# Mutations in a minibinder against a gp6-like connector protein

The target is the phage gp6-like head-tail connector protein from Thermorudis.

Target sequence: MGAVKDRLTVTLEEAKAWLRIDDDADDTLIVSLIEAAKEAADAYLDNPFTDASGSPVPIPAAVKTWVLQRVARLYQRRIEGVTAEQVSGVGSVTYGEDDFSLLWPYRRIPGF

Starting binder sequence: SDEAGKKIIEYIKEKVAKDGENIDLVEILTPFVEILKSTDNKDFKKYVLNQAEQVLKTLKEKVENAKHPNAVYEEAIDYWLLQVKDMREKFLDQ

The predicted pose of the binder on its target:
Amino acid sequence: MGAVKDRLTVTLEEAKAWLRIDDDADDTLIVSLIEAAKEAADAYLDNPFTDASGSPVPIPAAVKTWVLQRVARLYQRRIEGVTAEQVSGVGSVTYGEDDFSLLWPYRRIPGF
Amino acid sequence: SDEAGKKIIEYIKEKVAKDGENIDLVEILTPFVEILKSTDNKDFKKYVLNQAEQVLKTLKEKVENAKHPNAVYEEAIDYWLLQVKDMREKFLDQ
């Protein structure tokens, strides 16, 4: 079940605006990152976002925000990752600090 | 038993009263669903769902009255309030 993948719209233009990117050089990359972020959200949430009758309900705004934040972190890691993984100490970027705080309240409760 | 369920609900209400706006909504609501599964008593089911709604409303009030209200968390509370109301109607309309 992939409610975010299937029903959340995050356009390339929205992601570029979020990143403050003006050119088209990374468009293919950014599209790939949007899809990866949506898939990660679905894996974490496991939530169909339906009401008691099984009808779709709107995906919360916090989920879209998280997807955009994830795209930004993935984009930054890719640009920095060529050198950052080889640097230890001051100035290095760590890759283990994913923040799921926007998603955690929406994890599936079996039986709801 | 329904009495065991009441004790669990009382514990949750105390936790909500003491803790701030960072309570895991999924963690807090899961016991209510488990209690609903454990009983055939319609009146007790109504009680359980009303208590779940009360817990969520208490959390919403805490968020609204916080020095720095967290609109993201409030959105999450509203989502689960609707889910609880929909569940109550499902059980009552069967």
């Amino acid at each position: 079940m992939g409610a975010v993948k299937d029903r959340l719209t995050v356009t390339l233009e929205e992601a570029k605006a979020w990143l403050r990117i003006d050119d088209d050089a990374d468009d293919t990359l950014i599209v790939s990152l949007i899809e990866a972020a949506k898939e990660a959200a679905d894996a974490y949430l496991d939530n169909p976002f339906t009401d008691a009758s099984g009808s779709p309900v709107p995906i919360p705004a916090a989920v879209k925000t998280w997807v955009l934040q994830r795209v930004a972190r993935l984009y930054q890691r890719r640009i920095e990752g060529v050198t950052a993984e080889q640097v230890s100490g001051v100035g290095s970027v760590t890759y283990g600090e994913d923040d799921f705080s926007l998603l955690w309240p929406y994890r599936r409760i079996p039986g709801f | 038993s329904d009495e065991a369920g009441k004790k669990i609900i009382e514990y949750i209400k105390e936790k909500v009263a003491k803790d701030g706006e960072n309570i895991d909504l999924v963690e807090i609501l899961t016991p209510f669903v488990e209690i609903l599964k454990s009983t055939d008593n319609k009146d007790f089911k109504k009680y359980v769902l009303n208590q779940a709604e009360q817990v969520l409303k208490t959390l919403k009030e805490k968020v609204e009255n916080a020095k720095h209200p967290n609109a993201v968390y409030e959105e999450a509370i509203d989502y689960w309030l609707l889910q609880v109301k929909d569940m109550r109607e499902k059980f009552l309309d069967q």

All structures and binding outcomes described here are computational predictions, and none comes from an assay.

## Val33 to Asn

When it comes to binder Val33 to Asn, predicted binding gets worse. Valine, in helix 2, rests against the target's Ile109, Gly111 and Phe112. Asparagine gains a hydrogen bond to the target backbone at Pro110 but leaves Ile109, and binder Asp24 loses its salt bridge to target Arg107. The polar contact seems a poor trade, and the starting design remains the running best.

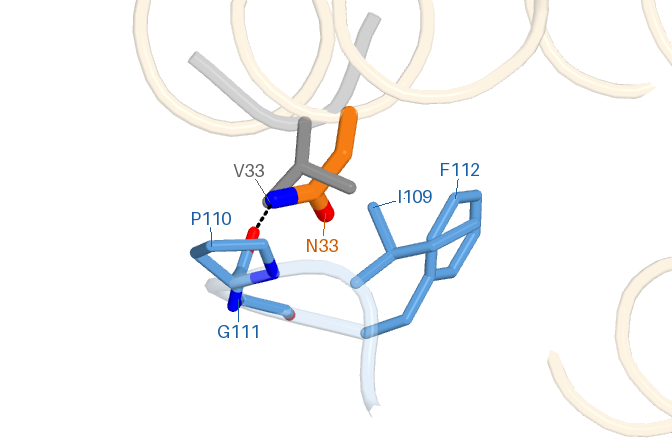
Binder Val33 (gray) to Asn (orange), with target Ile109, Pro110, Gly111 and Phe112 in blue. Here and below, any dashes link polar atoms that lie close in one sampled model; the text counts only contacts that most of the models share.

## Val72 to Leu

With Val72 to Leu in binder helix 4, predicted affinity is maintained. Leucine keeps valine's contact with target Leu102 and also reaches target Ala62. The extra reach brings no evident benefit, so valine stays.

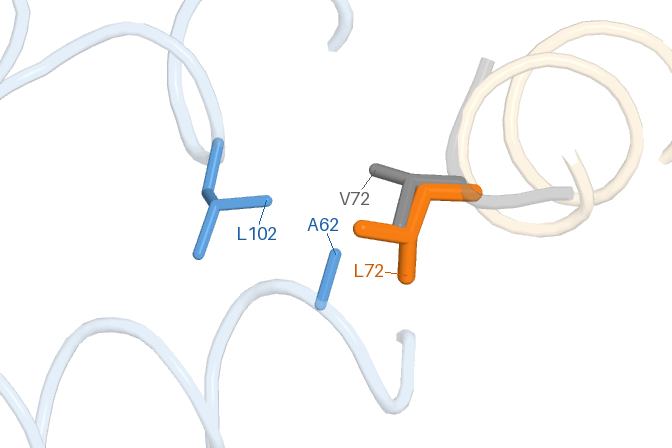
Binder Val72 to Leu, with target Ala62 and Leu102.

## Leu25 to Trp

Were the binder to take on Leu25 to Trp, the expected result would be weaker binding. Leucine, in helix 2, only grazes target Pro105, whereas tryptophan lies against both that residue and target Trp104. However, binder Asp24 and Val26 lose hold of target Arg107, suggesting that the bulky ring disturbs its neighbors. The mutation is dropped.

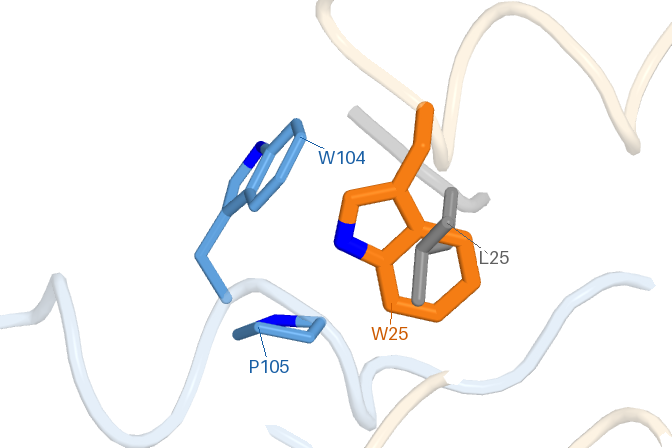
Binder Leu25 to Trp, with target Trp104 and Pro105.

## Gln83 to Trp

Gln83 to Trp, in helix 4, makes the binder bind about the same in the model. Glutamine's hydrogen bond to the target backbone at Thr50 gives way to packing against target Ile109 and Phe112. Meanwhile, binder Trp80 and Val84 lose contact with that phenylalanine, so gains and losses may cancel. Glutamine stays.

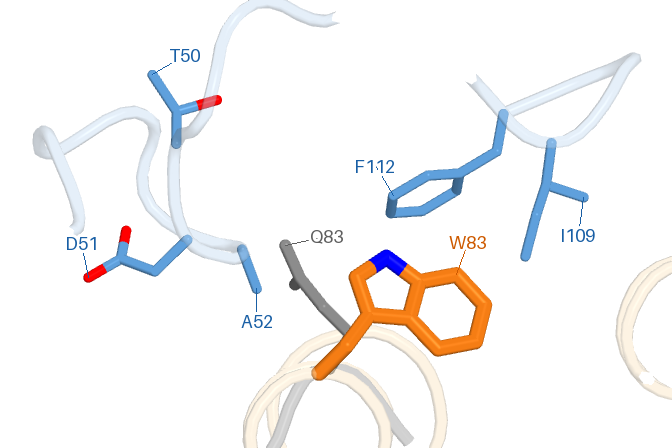
Binder Gln83 to Trp, with target Thr50, Asp51, Ala52, Ile109 and Phe112.

## Lys37 to Asn

Lys37 to Asn, in binder helix 2, is favorable for predicted binding. Lysine merely brushes target Pro110, while asparagine forms a hydrogen bond to the backbone of target Gly111. A short amide plausibly suits this exposed backbone better than a long, flexible amine. This variant becomes the running best, and Asn37 is carried forward.

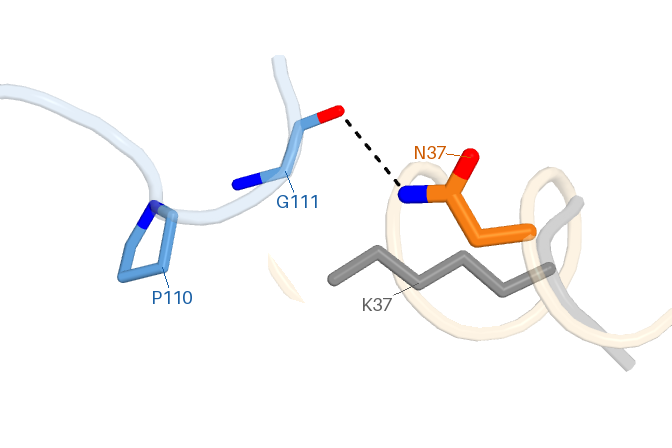
Binder Lys37 to Asn, with target Pro110 and Gly111.

## Met87 to Leu

As for Met87 to Leu in binder helix 4, predicted binding stays about where it was. Both side chains lie against target Phe112, whose ring appears to accept either hydrophobic partner. The running best keeps methionine.

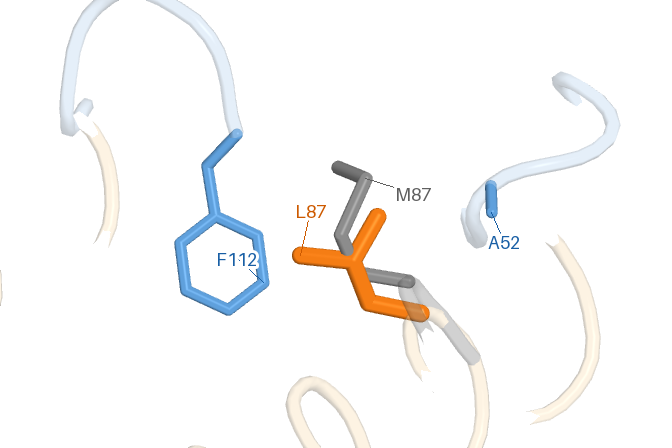
Binder Met87 to Leu, with target Ala52 and Phe112.

## Val33 to Ala

After binder Val33 to Ala, computed affinity holds roughly steady. Alanine keeps the target's Gly111 and Phe112 within reach but loses Ile109. Binder Leu36 now meets target Phe112 as binder Gln83 leaves it, so local repacking may make up for the smaller side chain. Valine is retained.

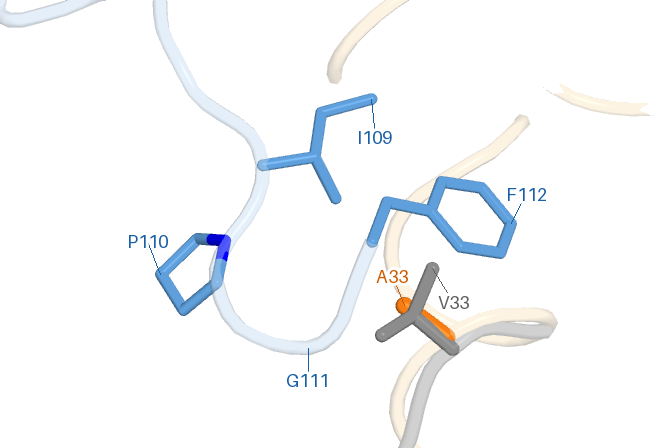
Binder Val33 to Ala, with target Ile109, Pro110, Gly111 and Phe112.

## Tyr79 to Thr

Giving the binder Tyr79 to Thr would bring a large loss of predicted binding. From helix 4, tyrosine hydrogen-bonds to target Asn47 and sets its ring against target Phe49 and Tyr106. Threonine also has a hydroxyl but is probably too short for either role. The variant cannot be placed reliably on the target, leaving its contacts unknown, and it is discarded.

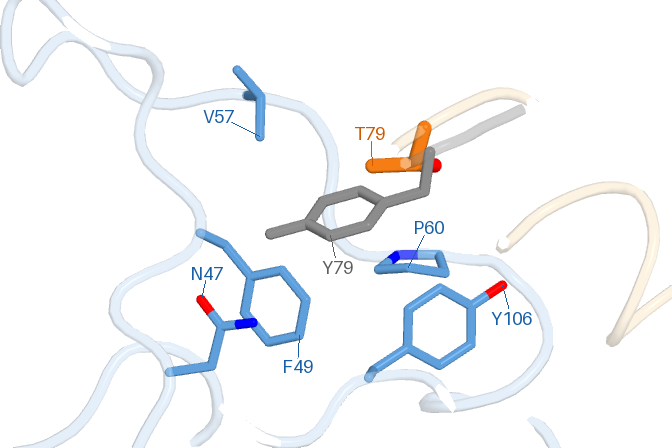
Binder Tyr79 to Thr, with the variant laid onto the earlier design's pose beside target Asn47, Phe49, Val57, Pro60 and Tyr106.

## Val33 to Leu

Val33 to Leu makes the binder bind far worse in the model. Leucine still touches the target's Ile109 and Phe112 but no longer Gly111, which also loses its hydrogen bond from binder Asn37. With alanine tolerated and asparagine unfavorable, this position seems to need a side chain both small and nonpolar. Valine stays.

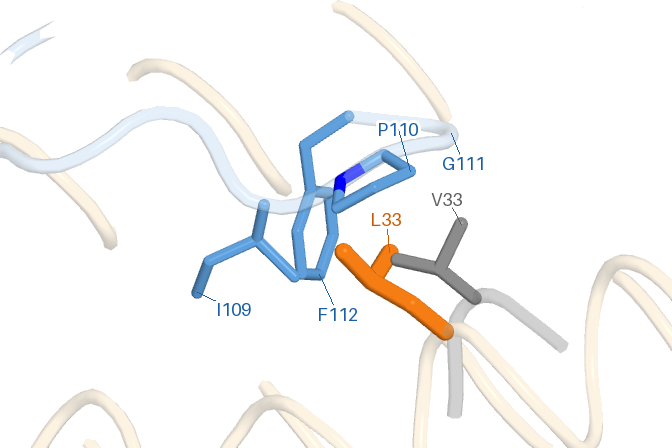
Binder Val33 to Leu, with target Ile109, Pro110, Gly111 and Phe112.

## Met87 to Asp

Binder Met87 to Asp is strongly unfavorable for predicted binding. Aspartate still touches target Phe112, but binder Asn37 and Gln83 lose their hydrogen bonds to the target backbone, and Gln83 also leaves that ring. Since leucine is tolerated here, the likely cost is shielding a charge from water against a nonpolar surface. Methionine is kept.

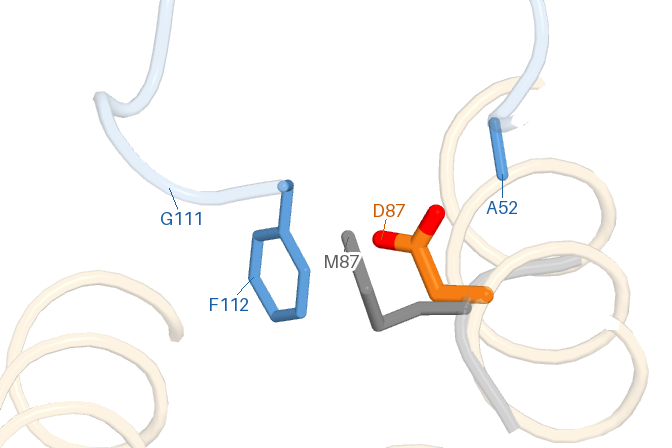
Binder Met87 to Asp, with target Ala52, Gly111 and Phe112.

## Glu75 to Leu

In the case of Glu75 to Leu in binder helix 4, predicted binding gets much worse. Glutamate lies against the target's Pro60 and Ala61 and hydrogen-bonds to its backbone at Ala61 and Ala62, probably capping the start of a helix. Leucine's side chain cannot do this and only skims target Tyr106. Binder Asn37 and Tyr79 also lose their hydrogen bonds to the target, and the mutation is set aside.

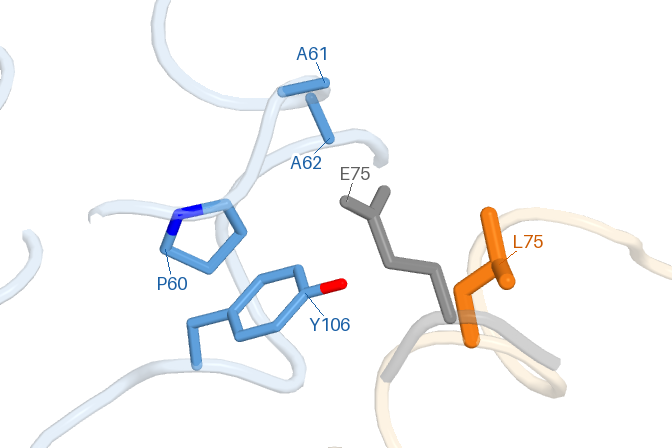
Binder Glu75 to Leu, with target Pro60, Ala61, Ala62 and Tyr106.

## Asp86 to Glu

With Asp86 to Glu in binder helix 4, computed affinity worsens. Aspartate already sits near the negative charge of target Asp51, and the longer glutamate presses against that residue, which may increase the repulsion. The running best keeps aspartate.

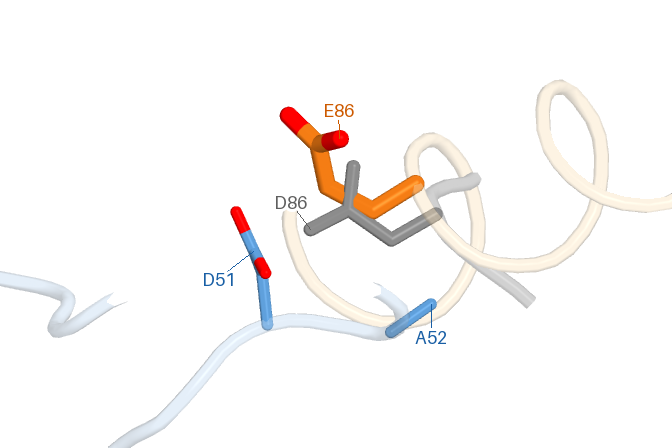
Binder Asp86 to Glu, with target Asp51 and Ala52.

## Asp24 to Ala

Were the binder to adopt Asp24 to Ala, binding would be expected to fall sharply. This loop aspartate forms a salt bridge with target Arg107 and nestles against target Trp104, to which it also hydrogen-bonds. Alanine's methyl group can supply neither polar interaction, a likely cause, although the variant yields no dependable bound structure to inspect. Aspartate stays.

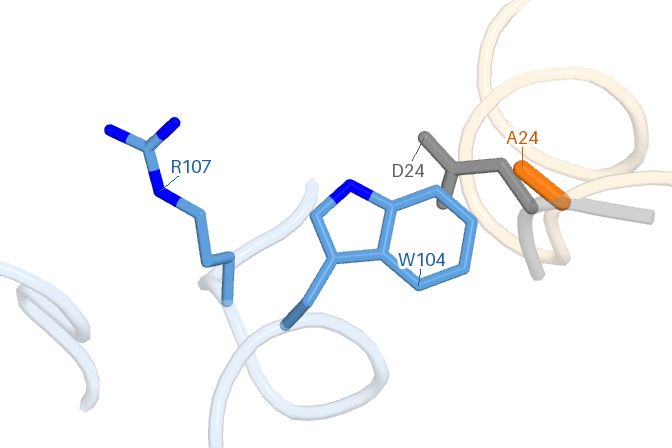
Binder Asp24 to Ala, with target Trp104 and Arg107.

## Leu25 to Phe

Leu25 to Phe leaves the binder's predicted binding essentially unchanged. Phenylalanine turns a glancing touch on target Pro105 into fuller contact, but binder Val33 leaves target Ile109 and binder Asn37 loses its bond to target Gly111. As with tryptophan, a ring here seems to gain contact at the expense of others. Leucine is retained.

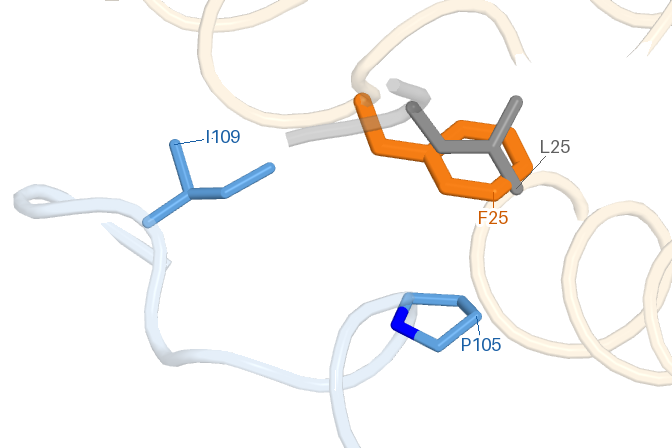
Binder Leu25 to Phe, with target Pro105 and Ile109.

## Val26 to Leu

Val26 to Leu, in binder helix 2, is highly unfavorable for modelled binding. Both side chains meet target Arg107 and Ile109, but the bond from binder Asn37 to target Gly111 disappears. The Phe25 variant loses that bond without penalty, so the contacts do not fully explain the drop. Valine stays.

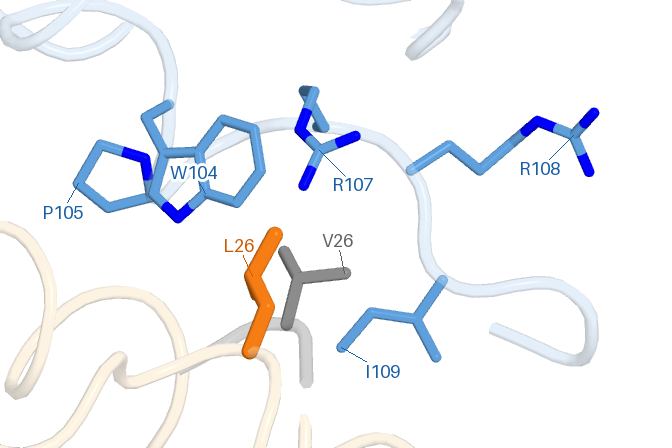
Binder Val26 to Leu, with target Trp104, Pro105, Arg107, Arg108 and Ile109.

## Ala76 to Val

When it comes to Ala76 to Val in binder helix 4, predicted binding gets far worse. Valine preserves alanine's packing with the target's Pro105 and Tyr106, and its backbone hydrogen bond to the latter. Elsewhere, binder Asp24 loses its salt bridge, and binder Val26 shifts from the target's Arg107 and Ile109 to Trp104. Extra bulk in a tight spot may push the binder out of register. Alanine is kept.

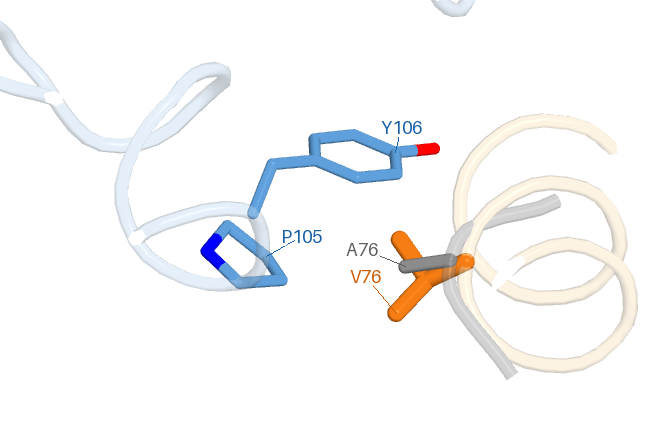
Binder Ala76 to Val, with target Pro105 and Tyr106.

## Asp24 to Glu

After binder Asp24 to Glu, predicted affinity drops steeply. Glutamate keeps the charge but makes no lasting contact with the target, giving up its Trp104 and Arg107. Binder Val26 also leaves that arginine, and binder Asn37 loses its hydrogen bond. Together with the alanine variant, this suggests that reach matters as well as charge. The running best is unchanged.

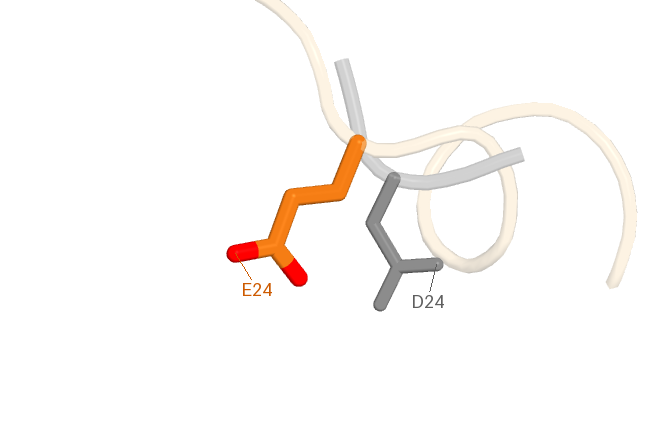
Binder Asp24 to Glu, with the old binder laid onto the new pose and no target residue close enough to be drawn.

## Val72 to Ile

Giving the binder Val72 to Ile would bring no clear change in predicted binding. Isoleucine touches target Leu102 as valine and leucine do, so the position appears indifferent among these branched hydrophobic residues. Valine remains.

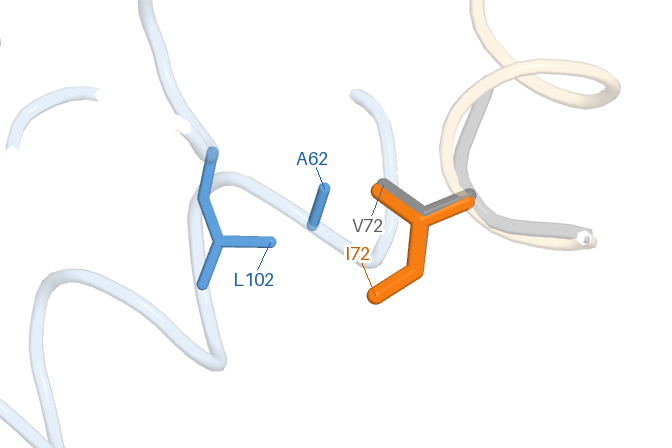
Binder Val72 to Ile, with target Ala62 and Leu102.

## Phe91 to Tyr

Phe91 to Tyr, in helix 4, makes the binder bind better in the model. Neither residue touches the target consistently, so the contacts do not explain the gain. The added hydroxyl might suit a partly exposed position, but that is conjecture. This variant becomes the running best.

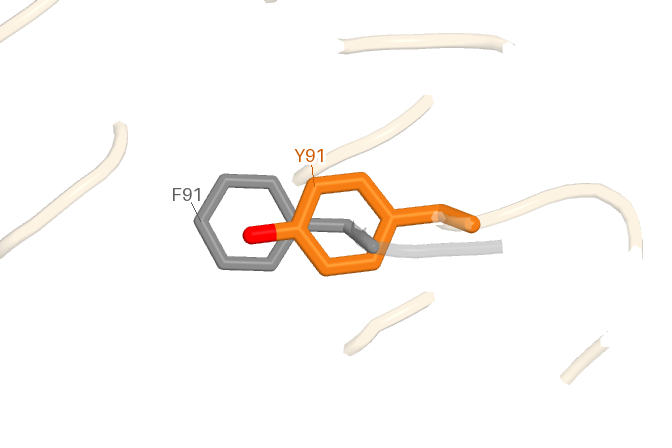
Binder Phe91 to Tyr, with no target residue close enough to be drawn.

## The resulting design and the target's preferences

The overall best design combines Lys37 to Asn with Phe91 to Tyr and is predicted to bind far better than the starting design, through a confidently modelled interface.

Final binder sequence: SDEAGKKIIEYIKEKVAKDGENIDLVEILTPFVEILNSTDNKDFKKYVLNQAEQVLKTLKEKVENAKHPNAVYEEAIDYWLLQVKDMREKYLDQ

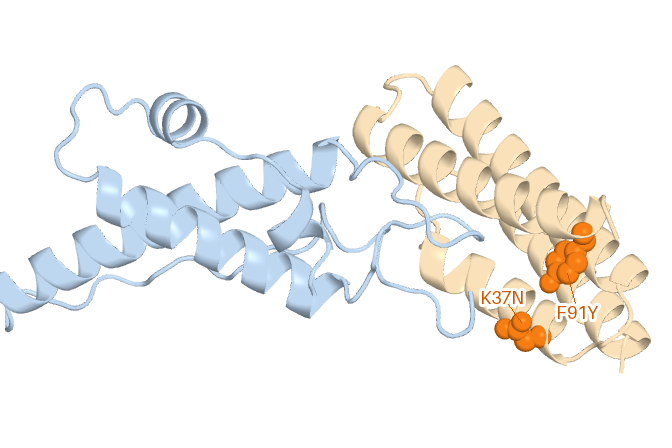
The whole final complex, with the target in pale blue, the binder in pale orange, and binder Asn37 and Tyr91 as orange spheres.

The predictions favor a close hydrophobic fit along the target's C-terminal loop, from Trp104 to Phe112, together with precisely placed polar groups. On the binder, these are Asp24 for target Arg107, Glu75 for the target backbone at Ala61 and Ala62, Tyr79 for target Asn47 and nearby aromatic rings, and Asn37 for the backbone of target Gly111. Binder Leu29 and Trp80 also contact the loop, though neither is varied, and binder Tyr91 is preferred for reasons that remain unclear.

For packing, the predictions favor a binder with alanine at 76, valine at 26, valine or alanine at 33, and a hydrophobic residue such as methionine or leucine at 87. The larger side chains tried at 25, 72 and 83 add contacts without improving predicted binding. The changes to avoid are extra bulk at 26, 33 or 76, tryptophan at 25, asparagine at 33, a negative charge at 87, a longer acid at 24 or 86, and removal of the carboxylates at 24 and 75 or the tyrosine ring at 79.